The binder covers a small surface of a transcription factor zinc-finger domain-containing protein from Eikenella, where short strands and their neighbouring loops present leucine, methionine and valine side chains among several acidic residues. The binder is a 90-residue minibinder that meets this surface with the first two of its three helices. All structures and outcomes here are computed by a model, so they are plausible but have not been measured.

Target sequence: MNQAFKIRCPLPHCTGWVTQLDPEDGSLFMCDDCGQVWETKAELDAEIAAIIERFPYRAAVYRQTAEGFAAVPEAEEPADYETQVNQEPWA

Starting binder sequence: SRALFRALKARLERTYRRFAARVRSPRFRRTLRRIFQHAMADLLKLRREASPSTSDAELRRRFMRILMDFIMRYMIARRAHERYERRMRQ

The predicted pose of the binder on its target:
Amino acid sequence: MNQAFKIRCPLPHCTGWVTQLDPEDGSLFMCDDCGQVWETKAELDAEIAAIIERFPYRAAVYRQTAEGFAAVPEAEEPADYETQVNQEPWA
Amino acid sequence: SRALFRALKARLERTYRRFAARVRSPRFRRTLRRIFQHAMADLLKLRREASPSTSDAELRRRFMRILMDFIMRYMIARRAHERYERRMRQ
């Protein structure tokens, strides 16, 4: 299946989607909203683990696999996900 | 070579990160993101299309054109954003 990489951005207050700019190399992930870049999937997964620890409701948009975090289908996301992200405490 | 392209990719990424660190406006951030994606797409296209016989010097020249175009587009966008910000304060 030639499905493009797409996963929710793990930064606070960001409701964007992370896509992969260099899939041939398996590297270079970038959020389409905030513009944050991760060079490797391991760095991205570490950020996902961190945001879930800080805001446990964020776990609802990720699925753990043997290769790290994957996206849940967009239809399975909580209907209020973006509202909750936008309401996160700033500090 | 793959080592050369890894280094060129890293340089383009570092340049983007330097510019992005100065950006606070969501509108300007979207613009910067778009011009970076175009520059990276050009570099990845160069990697796909380079023949084994293409010299490192020619690859570096083509990369420098990509990098200078990225920098130029950033400068143009920054000036436009600064003009917009001045008008909004008036």
């Amino acid at each position: 299946m030639n499905q493009a990489f797409k996963i929710r951005c793990p930064l606070p207050h960001c409701t964007g989607w992370v896509t992969q700019l260099d899939p041939e190399d398996g590297s270079l992930f970038m959020c389409d909203d905030c513009g944050q870049v991760w060079e490797t999937k391991a760095e991205l997964d570490a950020e996902i683990a961190a945001i879930i620890e800080r805001f446990p409701y964020r776990a609802a948009v990720y699925r753990q696999t043997a290769e790290g975090f994957a996206a849940v289908p967009e239809a399975e996301e909580p209907a209020d996900y973006e509202t909750q992200v936008n309401q996160e405490p700033w500090a | 070579s793959r080592a050369l392209f890894r280094a060129l990719k890293a340089r383009l990424e570092r340049t983007y990160r330097r510019f992005a660190a100065r950006v606070r406006s969501p509108r300007f951030r979207r613009t910067l993101r778009r011009i970076f994606q175009h520059a990276m797409a050009d570099l990845l296209k160069l990697r796909r299309e380079a023949s084994p016989s293409t010299s490192d010097a020619e690859l570096r020249r083509r990369f420098m054109r990509i990098l200078m175009d990225f920098i130029m587009r950033y400068m143009i966008a920054r000036r436009a954003h600064e003009r917009y910000e001045r008008r909004m304060r008036q």

Each mutant is made from, and compared with, the best design so far, called the template. Mutations are always in the binder, and the starting design is the first template.

R47->M replaces a helix 2 arginine that forms salt bridges with target D22 and E24. Predicted affinity is far lower. The model cannot place this mutant reliably, so its contacts are unknown, but methionine has no charge to offer the acidic loop, which may explain the loss.

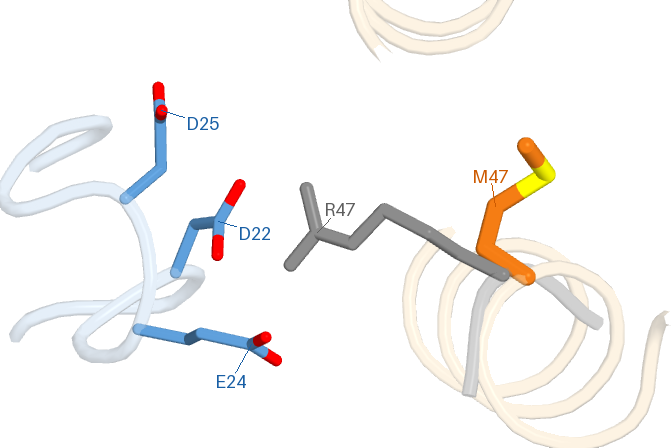
R47->M overlaid on the template's pose near target D22, E24 and D25, with the old side chain in gray, the new one in orange and target residues in blue. Dashes in these pictures mark polar contacts in a single prediction; the discussion ignores those that don't recur across predictions.

K9->H changes a helix 1 lysine that pairs with target D22 and D25, hydrogen bonds to S27 and rests against L28. The mutation is predicted to be severely damaging, and no dependable complex emerges. Histidine is shorter and mostly neutral, so it probably cannot hold the two aspartates as lysine does.

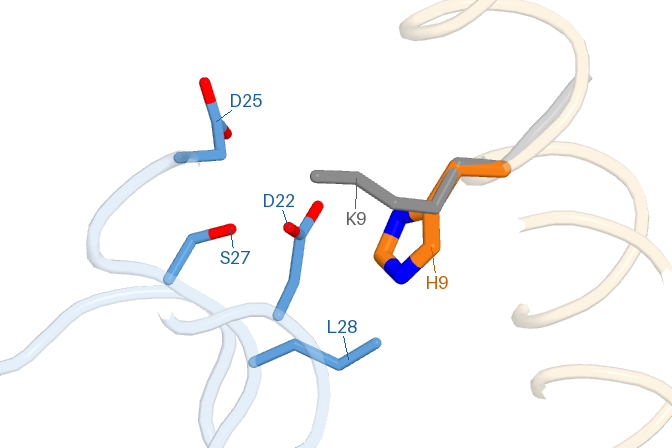
K9->H overlaid on the template's pose, with target D22, D25, S27 and L28.

F36->M alters the helix 2 phenylalanine that lies against target L21 and M30. Predicted affinity is much lower, and the binder's position becomes uncertain. Methionine is also hydrophobic, but its flexible chain may be a poor substitute for a flat, rigid ring.

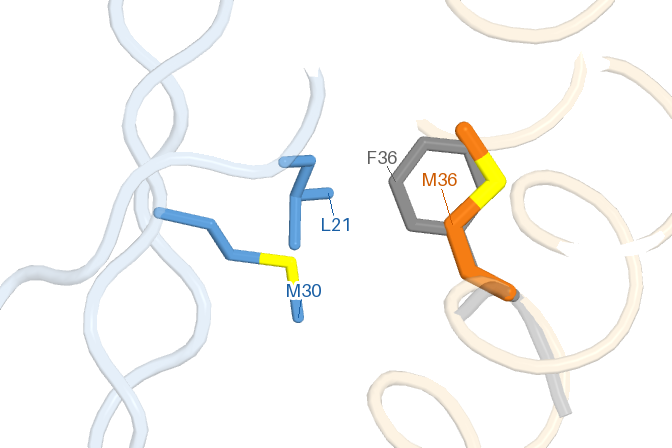
F36->M superimposed on the template's pose beside target L21 and M30.

F36->W puts a larger ring in place of the same contact with target L21 and M30. This is predicted to be very damaging. Again there is no trustworthy arrangement to inspect, though the indole may be too bulky for the space. The starting design remains the template.

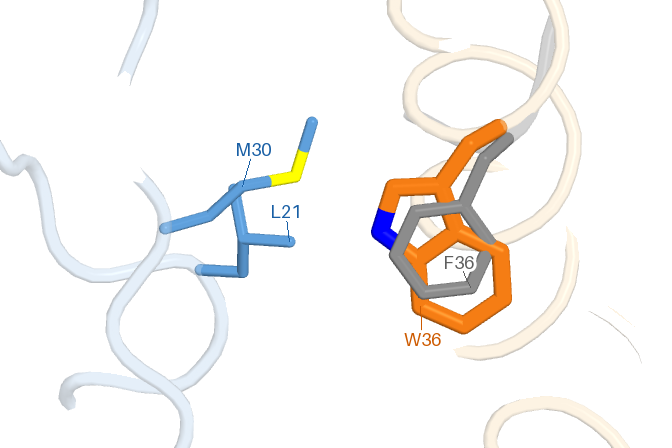
F36->W superimposed on the template's pose beside target L21 and M30.

E13->L replaces a helix 1 glutamate that touches target L28 and sits close to the like charge of target E39. Predicted affinity is far higher. The leucine settles against target V37 and E39, and the gain likely comes from relieving charge repulsion while adding a nonpolar contact. This mutant becomes the template.

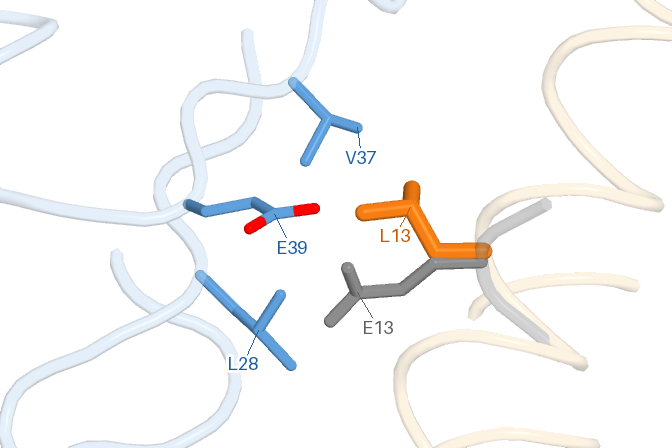
E13->L with target L28, V37 and E39.

R17->L changes a helix 1 arginine that, in this template, hydrogen bonds to the backbone of target V37 and forms a salt bridge with E39. Predicted affinity is lower. Leucine finds no lasting partner on the target, although binder K9 gains contact with target L28. The position seems to need a long polar side chain to reach across.

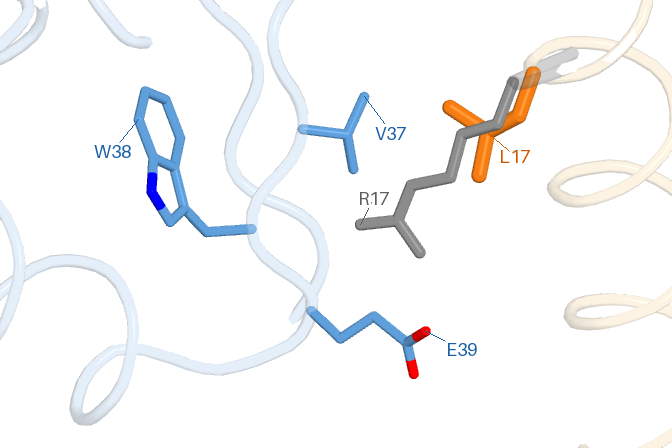
R17->L near target V37, W38 and E39.

F36->V substitutes a small branched side chain for the ring lying on target L21 and M30. The change is predicted to be highly damaging. Valine reaches only M30, which suggests that it leaves the hydrophobic patch underfilled. Elsewhere, binder K9 picks up target L28 and binder R17 loses its salt bridge to target E39.

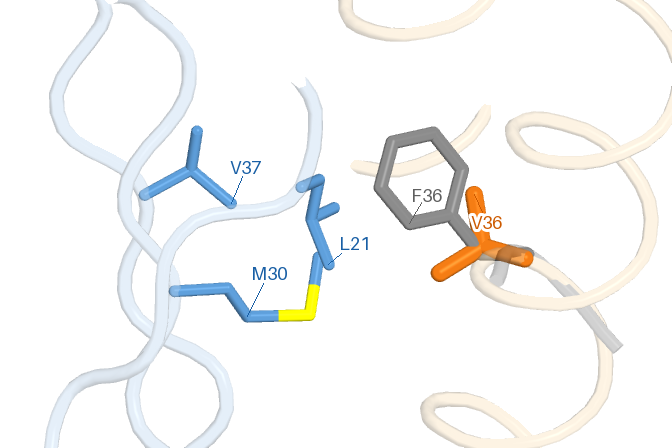
F36->V with target L21, M30 and V37.

I35->L affects a helix 2 residue with no consistent target contact. It is predicted to be tolerated, and the template stays as it is. Leucine makes no regular contact either. The salt bridge from binder R17 to target E39 disappears here at no evident cost, hinting that R17's backbone hydrogen bond may be its more valuable interaction.

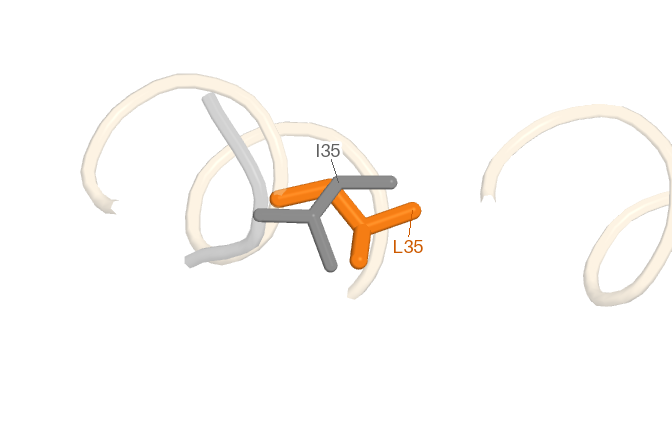
I35->L, with no target residue near enough to be drawn.

L12->M, R33->A and R47->E are made together. In the template, L12 on helix 1 has no stable target contact, R33 on helix 2 lies along target M30 and D32 and hydrogen bonds to the D32 backbone, and R47 pairs with target D22. The mutant has lower predicted affinity. A33 only grazes target M30 and G35, while E47 brings a negative charge close to target D22. Binder K9 also loses its bonds to target D25 and S27. New contacts from binder R30 to target D33, including a salt bridge, and from binder Q37 to target L21 do not make up the difference. Repulsion and lost packing are both plausible causes.

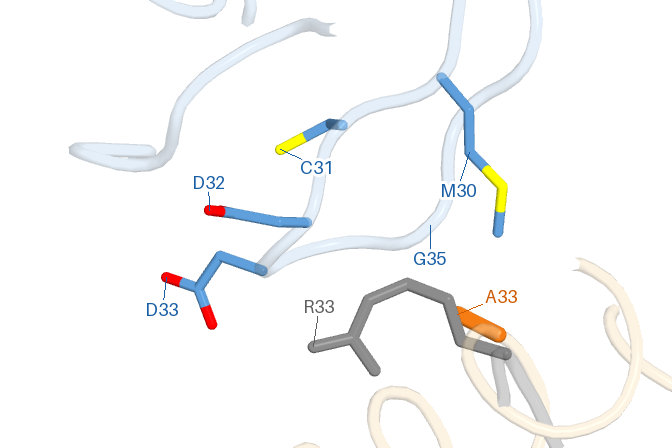
R33->A beside target M30, D32, D33 and G35.

F36->Y adds a hydroxyl to the ring that covers target L21 and M30. Predicted affinity is essentially unchanged, and the template keeps phenylalanine. Tyrosine preserves both contacts, though binder R17 again loses its salt bridge to target E39. A single six-membered aromatic ring appears to be the shape this patch accepts.

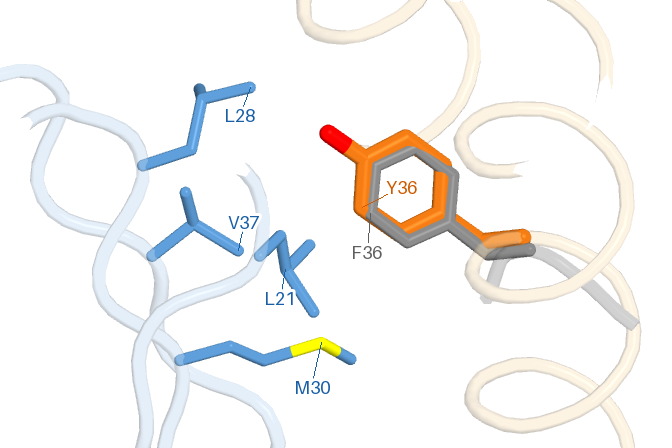
F36->Y among target L21, L28, M30 and V37.

L13->K, Y16->E and Q37->Y involve both interface helices. Binder L13 touches target V37 and E39, Y16 leans on target V37 and hydrogen bonds to the G35 backbone, and binder Q37 touches target M30. The combination is predicted to be severely damaging, with no reliable placement on the target. Charging two side chains that cover target V37 is a likely cause, but the effects of the three mutations cannot be separated.

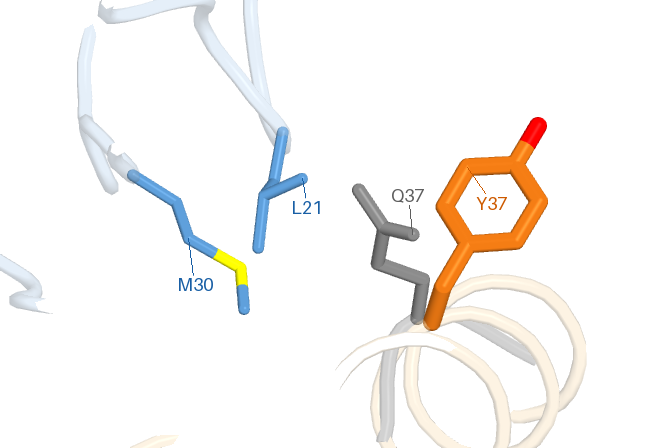
Q37->Y overlaid on the template's pose, with target L21 and M30.

K9->F, L44->R and R47->A all face the target's acidic loop. K9 bonds to target D22, D25 and S27, while on helix 2, L44 rests on D22 and R47 forms a salt bridge with it. Predicted affinity is much lower, and the model settles on no convincing complex. The new arginine apparently cannot stand in for the two positive charges removed, in keeping with the single mutants at positions 9 and 47.

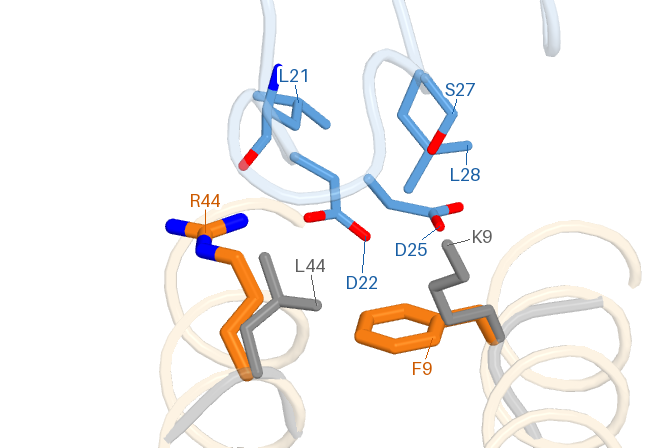
K9->F and L44->R overlaid on the template's pose near target L21, D22, D25, S27 and L28.

F36->A cuts the side chain touching target L21 and M30 down to a methyl group. The result is a far lower predicted affinity. Alanine keeps neither contact, supporting the idea that this space must be filled. Binder K9 and R17 gain contacts with target L28 and V37 respectively, and R17 gives up its salt bridge to target E39.

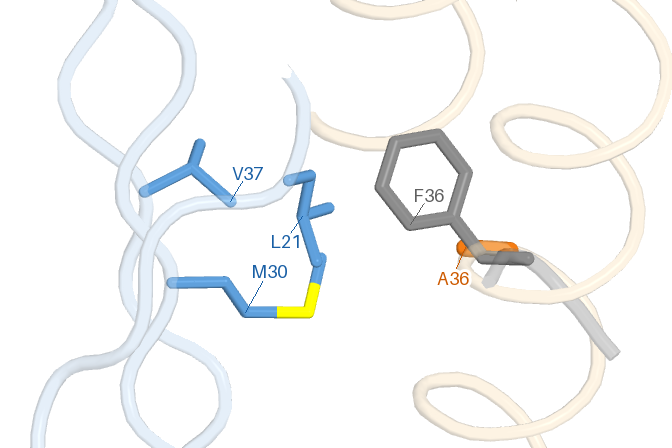
F36->A with target L21, M30 and V37.

L13->F enlarges the side chain that sits against target V37 and E39. It is predicted to be strongly damaging. Phenylalanine retains both contacts and adds target L28, while binder R17 comes to lie on target V37 and loses its salt bridge to E39. These contacts do not explain so large a drop, though the ring may be too bulky for a site that suits leucine.

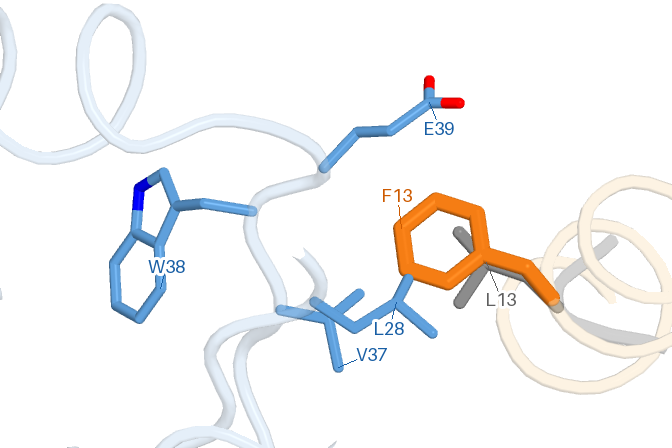
L13->F with target L28, V37, W38 and E39.

R33->I, M40->V and L44->V place beta-branched residues along helix 2. Beforehand, R33 touches target M30 and D32 and bonds to the D32 backbone, M40 touches target L28, and L44 touches target D22. The set is predicted to be advantageous, and all three mutations pass into the template. I33 lies against target M30, D33 and G35, V40 reaches both L21 and L28, and V44 stays on D22. Binder K9 gains target L28, binder Q37 shifts from target M30 to L21, and binder R48 forms a salt bridge with target E24. Compact nonpolar side chains may let the helix sit more snugly, but no one mutation can be credited.

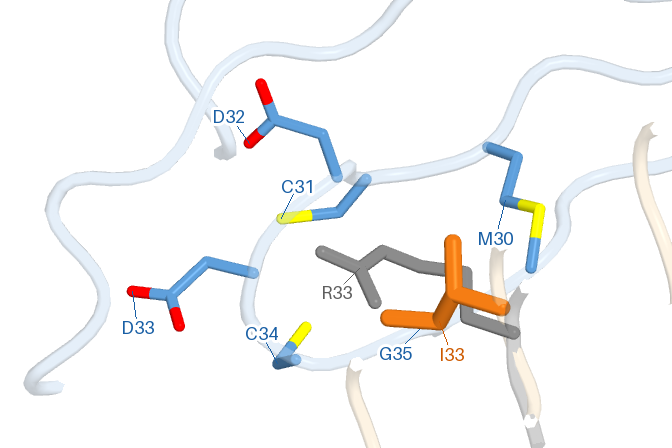
R33->I beside the target stretch from M30 to G35.

I33->M, F36->V and R47->S change three helix 2 contacts: I33 with target M30, D33 and G35, F36 with target L21 and M30, and the salt bridge from R47 to target D22. Predicted affinity is far lower, and the binding geometry is left unresolved. F36->V was costly alone and could account for much of this, with the lost charge perhaps adding to it.

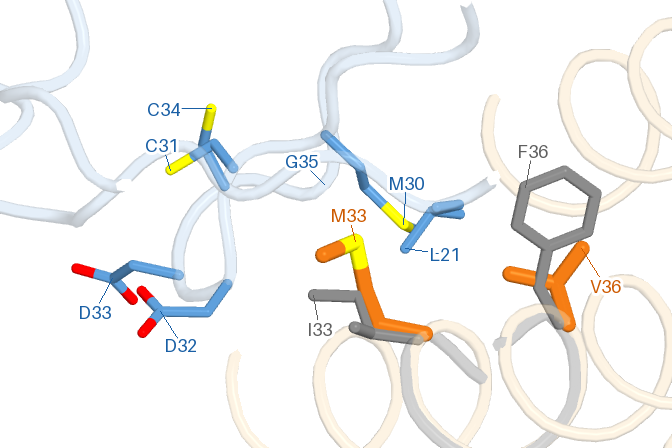
I33->M and F36->V superimposed on the template's pose, with target L21 and M30 through G35.

F19->M, V44->M and R78->K put one mutation in each helix. Of the original residues, only V44 consistently touches the target, at D22. The three are predicted to be tolerated, and they are not carried forward. M44 still meets target D22, M19 and K78 stay out of the interface, and binder V40 loses target L28. Position 44 seems able to accommodate nonpolar side chains of different lengths.

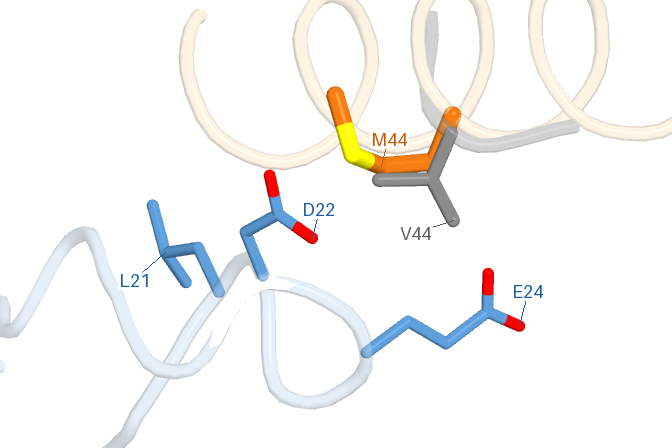
V44->M near target L21, D22 and E24.

K9->R, I33->L and V40->M each keep the chemical class of the original residue. K9 engages target D22, D25, S27 and L28, I33 touches target M30, D33 and G35, and V40 spans target L21 and L28. Here predicted affinity is lower. R9 reproduces the lysine's contacts and L33 adds target D32, but M40 touches only L28. Binder Q37 moves from target L21 back to M30, and binder Y16 loses a contact with M30. Reduced coverage of target L21 may be responsible, although none of these mutations is tested alone.

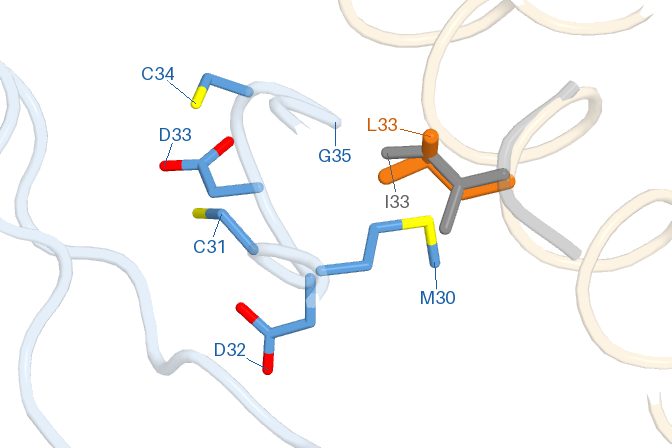
I33->L beside the target stretch from M30 to G35.

R29->Y, Q37->F and R48->G are spread along helix 2, where R29 touches target C34, Q37 touches target L21, and R48 pairs with target E24. Together they are predicted to be very damaging. Y29 contacts target C34 and G35 and hydrogen bonds to the C34 backbone, and F37 covers target L21 and M30. However, G48 loses the salt bridge, and binder Y16 no longer touches target M30. The missing charge, glycine's tendency to weaken helices or crowding by the new rings could each outweigh the added contacts.

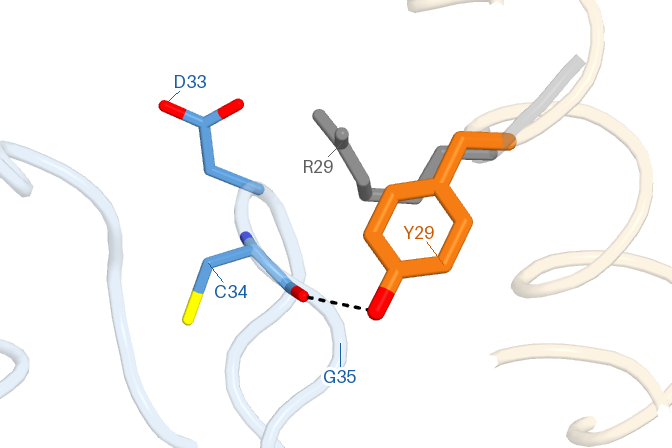
R29->Y with target D33, C34 and G35.

The best design of the series carries E13->L, R33->I, M40->V and L44->V. Its interface is modelled with confidence, and its predicted affinity is far higher than that of the starting design.

Best binder sequence: SRALFRALKARLLRTYRRFAARVRSPRFRRTLIRIFQHAVADLVKLRREASPSTSDAELRRRFMRILMDFIMRYMIARRAHERYERRMRQ

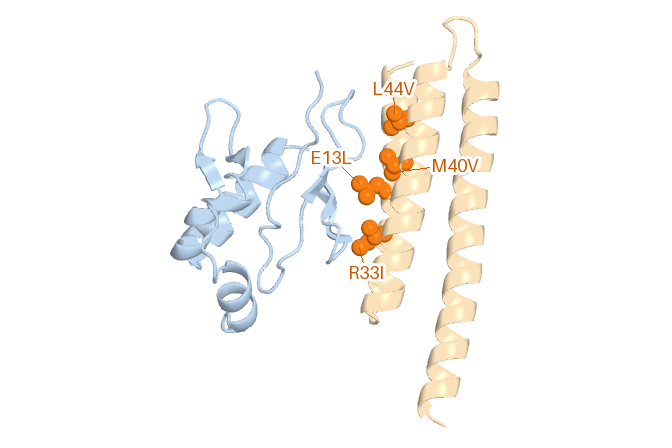
The whole final complex, with the target in pale blue, the binder in pale orange and the side chains that differ from the start as orange spheres.

Against this target, the predictions favor a binder with closely fitted nonpolar side chains over the hydrophobic patch. Binder position 36 needs phenylalanine or tyrosine on target L21 and M30, and position 13 does best with leucine beside target V37 and E39. Binder I33, V40 and V44 are favored as a group, with some latitude at position 44. Binder Y16 covers target M30 and V37 and bonds to the G35 backbone, although its contribution is never isolated.

Around that patch, the predictions favor long, positively charged binder residues: K9 for target D22 and D25, R47 for target D22, R17 for the target's V37 backbone and E39, and, less certainly, R48 for target E24. They disfavor acidic residues next to target D22 or E39, loss of the charge at binder positions 9, 17 or 47, a small, flexible or oversized side chain at 36, and phenylalanine at 13. Fit and charge appear to matter more than simply touching more of the target.